Scientist: The site's most distinctive residue is a strand glutamate that meets three side chains of our starting nanobody. The target is an MSP domain-containing protein from Ancylostoma ceylanicum.

Target sequence: MRIPIREDTIIAKKLPISNPYSIPRTFRISSSRPEIVEVGEEVLNINGLGSTTTTLYFNNVVRSPVRFEVLIFVFNAESGQQEETIMLNVTFTEE

Starting nanobody: QVQLQESGGGLVQAGGSLRLSCAASGSTSRIAMTGWYRQAPGKEREFVAGIKKDGSTNYADSVKGRFTISRDNDTVYLQMNSLKPEDTAVYYCAALVPIEDDEDDLKRYWGQGTQVTVSS

Colleague: That is the target's E38. All the structures and binding changes we discuss are computed, not measured. Each round modifies the best design so far, the template.

Scientist: First come N58W and D105N. The binder's N58 touches target P34 and hydrogen-bonds to E38; its D105, in CDR3, rests against target I11 and bonds to A12's backbone. What happens?

Colleague: The pair is predicted to bind more weakly. No reliable pose emerges, so neither substitution can be singled out.

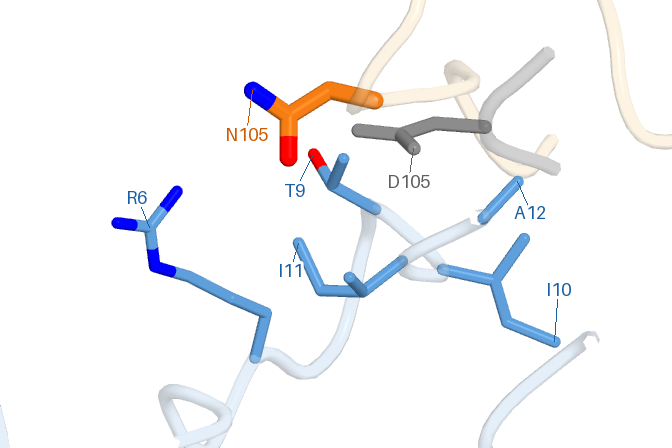
D105N near target R6 and T9 to A12, with the old side chain gray, the new orange and target residues blue. Dashes in these pictures mark polar contacts in a single prediction; a bond that most other predictions lack is treated as absent in the text.

Scientist: And M33R, K52R and D105N? In CDR1, M33 contacts target E38 and Y57. In CDR2, K52 forms salt bridges with target E38 and E42 and bonds to V39's backbone.

Colleague: That is a poorer predicted binder, with no dependable placement to explain why.

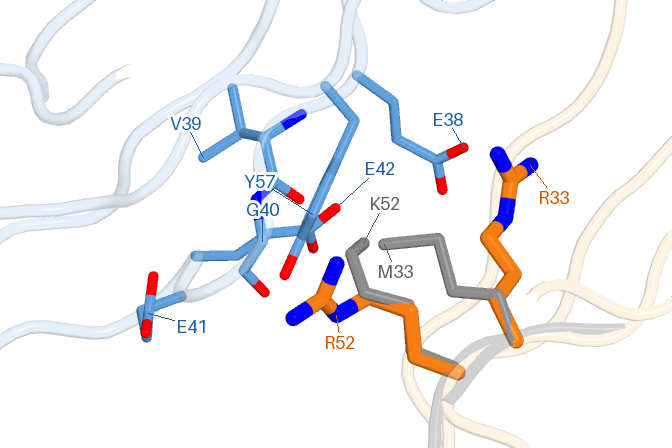
K52R and M33R, overlaid on the earlier pose, near target E38 to E42 and Y57.

Scientist: What about just M33R and D105N?

Colleague: Predicted binding is much weaker than the template's, and the contacts are again uncertain.

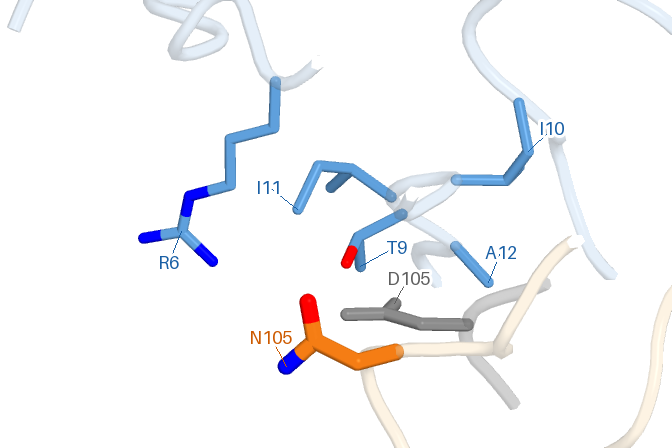
D105N beside target R6 and T9 to A12.

Scientist: And M33R with K52R?

Colleague: Predicted binding is about unchanged, so the template stays. R33 adds a salt bridge to target E38 and R52 keeps both of lysine's, while binder N58 loses target P34. Gains and losses may cancel.

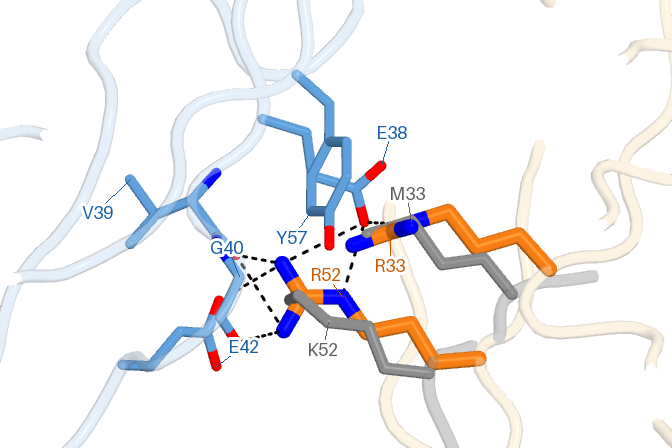
K52R and M33R with target E38, V39, G40, E42 and Y57.

Scientist: Next are S56N, D105Q and L106K. S56 in CDR2 grazes target E42. L106 in CDR3 lies against target I10 and Y57, pairing backbones with I10.

Colleague: This is a far poorer predicted binder, without a trustworthy pose. A charge in leucine's hydrophobic seat could be costly, though the other substitutions may contribute.

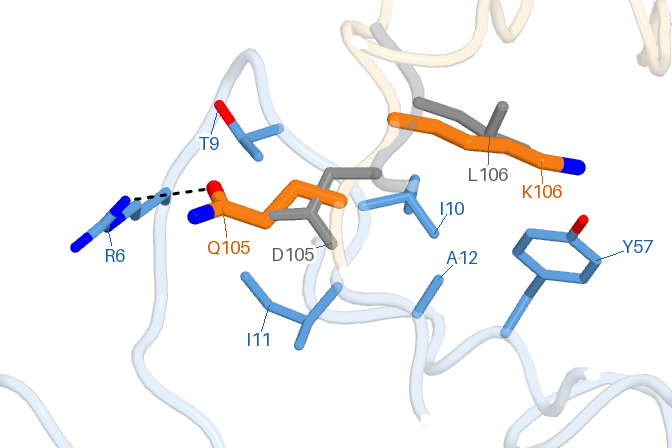
L106K and D105Q near target I10, I11, A12 and Y57.

Scientist: How about D104S and R108K in CDR3? D104 forms a salt bridge with target K14; R108 pairs backbones with target D8 and hydrogen-bonds to target N59.

Colleague: The variant is predicted to bind much more weakly, and its placement is unclear. Serine lacks the charge and lysine offers fewer hydrogen bonds than arginine; either might matter.

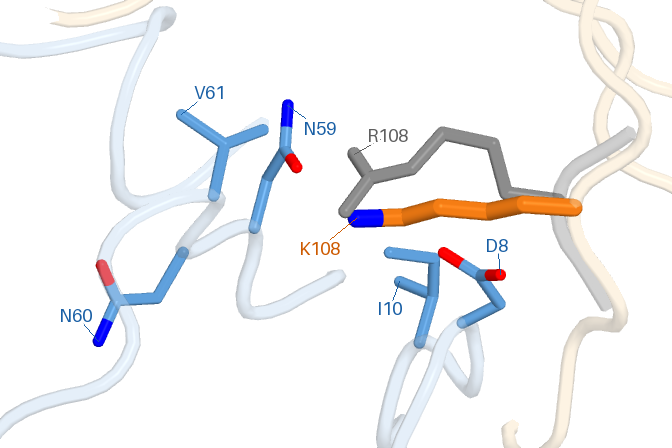
R108K, overlaid on the earlier pose, near target D8, I10 and N59 to V61.

Scientist: What does D105N do alone, beside target I11 and A12?

Colleague: It makes a far poorer predicted binder, with no settled pose. The cause is unclear, but it may account for the losses in the first three rounds.

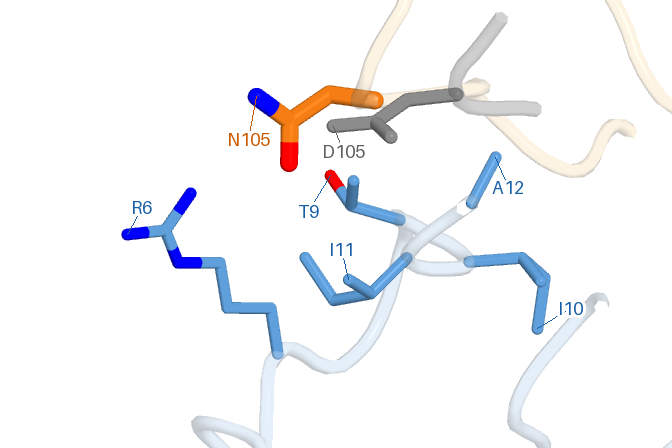
D105N alongside target R6 and T9 to A12.

Scientist: Now M33R, N58W and D105N together, at the contacts with target E38, P34 and I11?

Colleague: The trio is predicted to bind more tightly and becomes the template. R33 keeps target Y57 and gains a salt bridge to E38. W58 covers target P34 and E38, bonding to P34's backbone, and N105 retains aspartate's contacts. Both pairings with D105N lost ground earlier, so perhaps arginine and tryptophan anchor the pose jointly. Whether N105 itself helps is unknown.

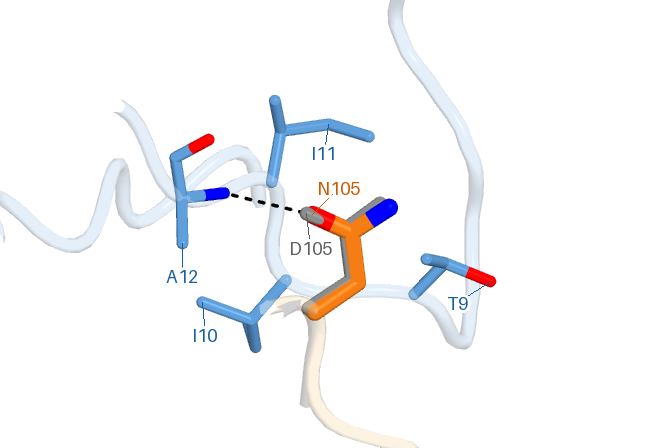
D105N with target T9, I10, I11 and A12.

Scientist: From there, D104Q, L106V and R108K? The old residues meet target K14, I10 and D8, respectively.

Colleague: Binding is predicted to be much weaker, with no credible pose. Losing a charge, shortening the leucine or replacing the arginine could each loosen CDR3.

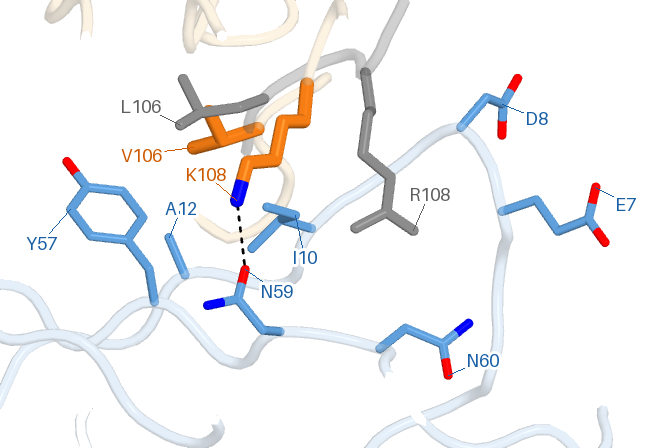
R108K and L106V near target D8, I10, Y57 and N59.

Scientist: What of R33P, Y59R and D104K? R33 and D104 pair with target E38 and K14, while the binder's Y59, in CDR2, only brushes target P34.

Colleague: They yield a far poorer predicted binder that cannot be placed reliably. Proline cannot make the salt bridge, and lysine might repel target K14.

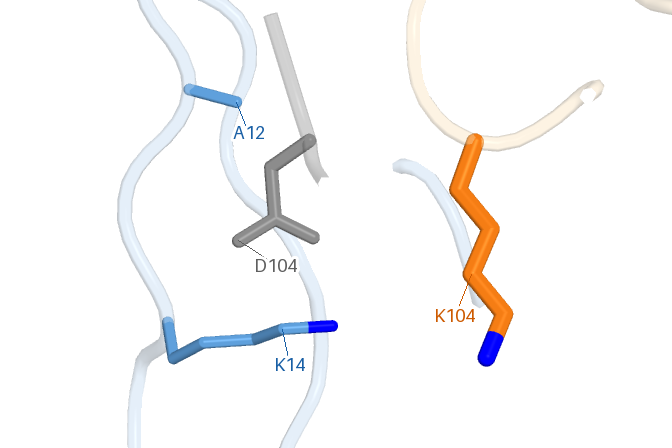
D104K, overlaid on the earlier pose, near target A12 and K14.

Scientist: Then Y59K with E103Q? Y59 has only that glancing contact, and E103 in CDR3 has no consistent partner.

Colleague: This is a better predicted binder, and both substitutions join the template. K59 still only skims target P34 and Q103 holds nothing steadily, so contacts don't explain it. A more positive binder may suit this acidic site.

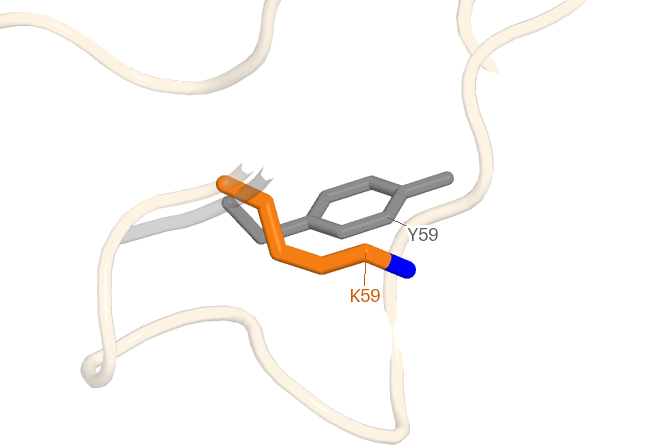
Y59K, with no target residue close enough to draw.

Scientist: And L96I, where a CDR3 leucine leans on target I10?

Colleague: It is predicted to bind more weakly. Isoleucine still reaches I10, but binder K52 loses a hydrogen bond to the backbone of target G40. Branching nearer the main chain may shift the fit.

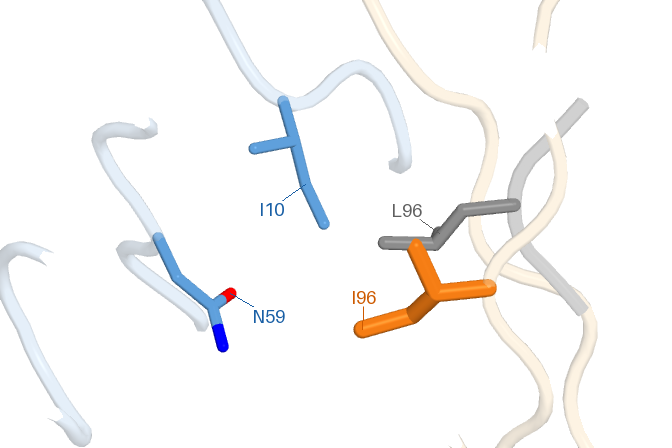
L96I beside target I10 and N59.

Scientist: What about R33K and K59R, one at target E38 and Y57, the other skimming P34?

Colleague: The result is a much poorer predicted binder. K33 keeps the same partners and salt bridge, while R59 has no stable contact. Those small differences don't explain so large a loss.

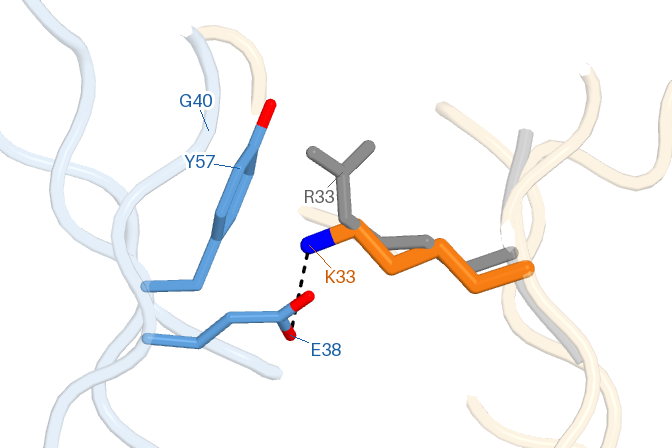
R33K with target E38, G40 and Y57.

Scientist: K52R by itself? Here the lysine lies against target E38, bridges to E38 and E42, and bonds to the backbones of V39 and G40.

Colleague: Tighter binding is predicted, and this becomes the template. Arginine keeps both salt bridges and the V39 bond but gives up the G40 bond and E38 packing. Its broader charged group may span the glutamates better, though context seems to matter, since K52R with M33R made little difference earlier.

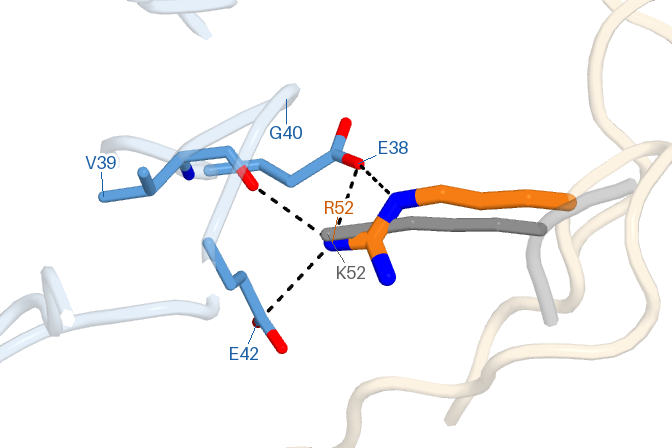
K52R with target E38, V39, G40 and E42.

Scientist: Next, R52L and N105I, replacing the partners of those glutamates and of target A12's backbone?

Colleague: That design is predicted to bind far more weakly and has no convincing pose. Neither new side chain can form salt bridges or hydrogen bonds, a plausible cause.

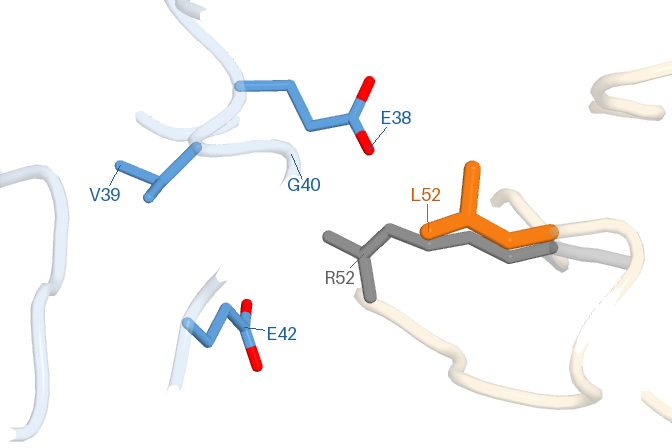
R52L, overlaid on the earlier pose, near target E38, V39, G40 and E42.

Scientist: And N105F alone, where asparagine touches target I11 and bonds to A12?

Colleague: It is a much poorer predicted binder. The ring contacts target T9 and I11 but cannot make that bond. Binder D104 pairs backbones with A12 and loses target K14, while binder L106 loses its packing against target I10. The bulk probably displaces the loop.

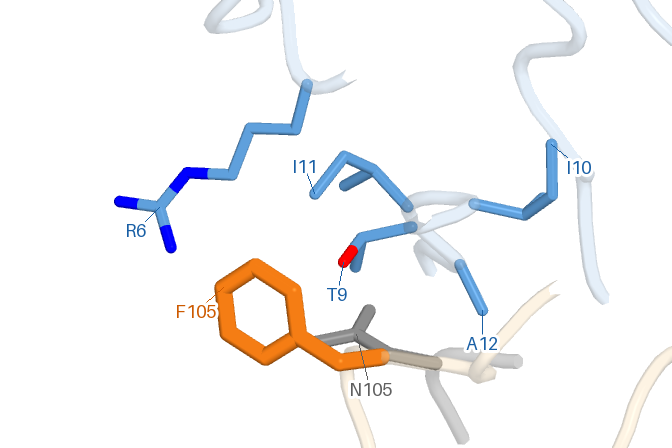
N105F near target R6 and T9 to A12.

Scientist: What about W58F and L106W? W58 covers target P34 and E38, and L106 sits against target I10 and Y57.

Colleague: The prediction is much weaker binding, with no reliable pose. Tryptophan may crowd leucine's space, or phenylalanine may cover too little.

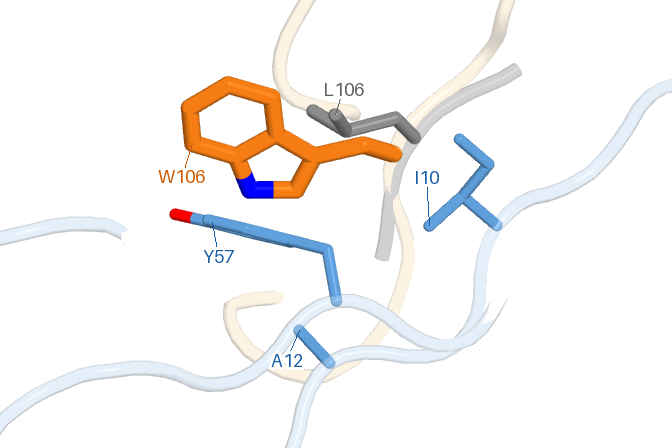
L106W near target I10, A12 and Y57.

Scientist: Which design comes out best overall?

Colleague: The template from round fourteen, carrying M33R, K52R, N58W, Y59K, E103Q and D105N. It is a far better predicted binder than the start, with a confidently modelled interface.

Its sequence: QVQLQESGGGLVQAGGSLRLSCAASGSTSRIARTGWYRQAPGKEREFVAGIRKDGSTWKADSVKGRFTISRDNDTVYLQMNSLKPEDTAVYYCAALVPIEDDQDNLKRYWGQGTQVTVSS

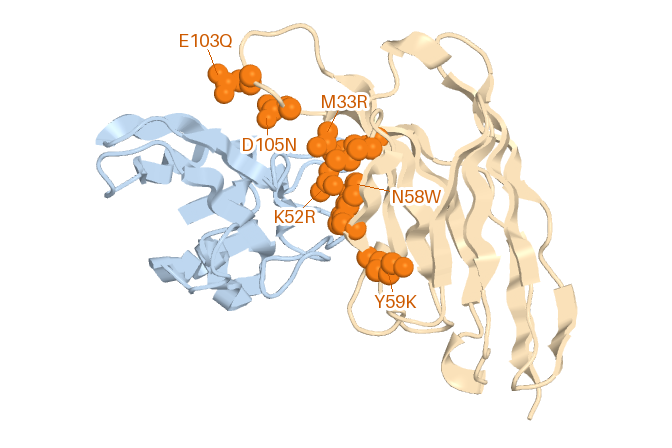
The final complex, target pale blue and binder pale orange, with side chains that differ from the start as orange spheres.

Scientist: So what does this target want from a binder?

Colleague: The predictions favor arginines at binder positions 33 and 52, facing target E38 and, for 52, E42 too, with tryptophan at 58 over target P34. R33 and W58 paid off in combination with N105, and the peripheral K59 and Q103 as a pair.

In CDR3, they favor leucines at 96 and 106 against target I10, aspartate at 104 for target K14, and arginine at 108 for target D8 and N59, although 104, 106 and 108 only changed alongside other positions. Position 105 suits a small polar side chain that bonds to target A12's backbone, with asparagine tolerated only once R33 and W58 are both present. The framework's Y37, F47 and W110, never varied, meet target N59, E35 and D8, respectively.

The predictions argue against isoleucine at 96 and a bulky ring at 105, and less directly against removing salt bridges or changing the size or charge at 106.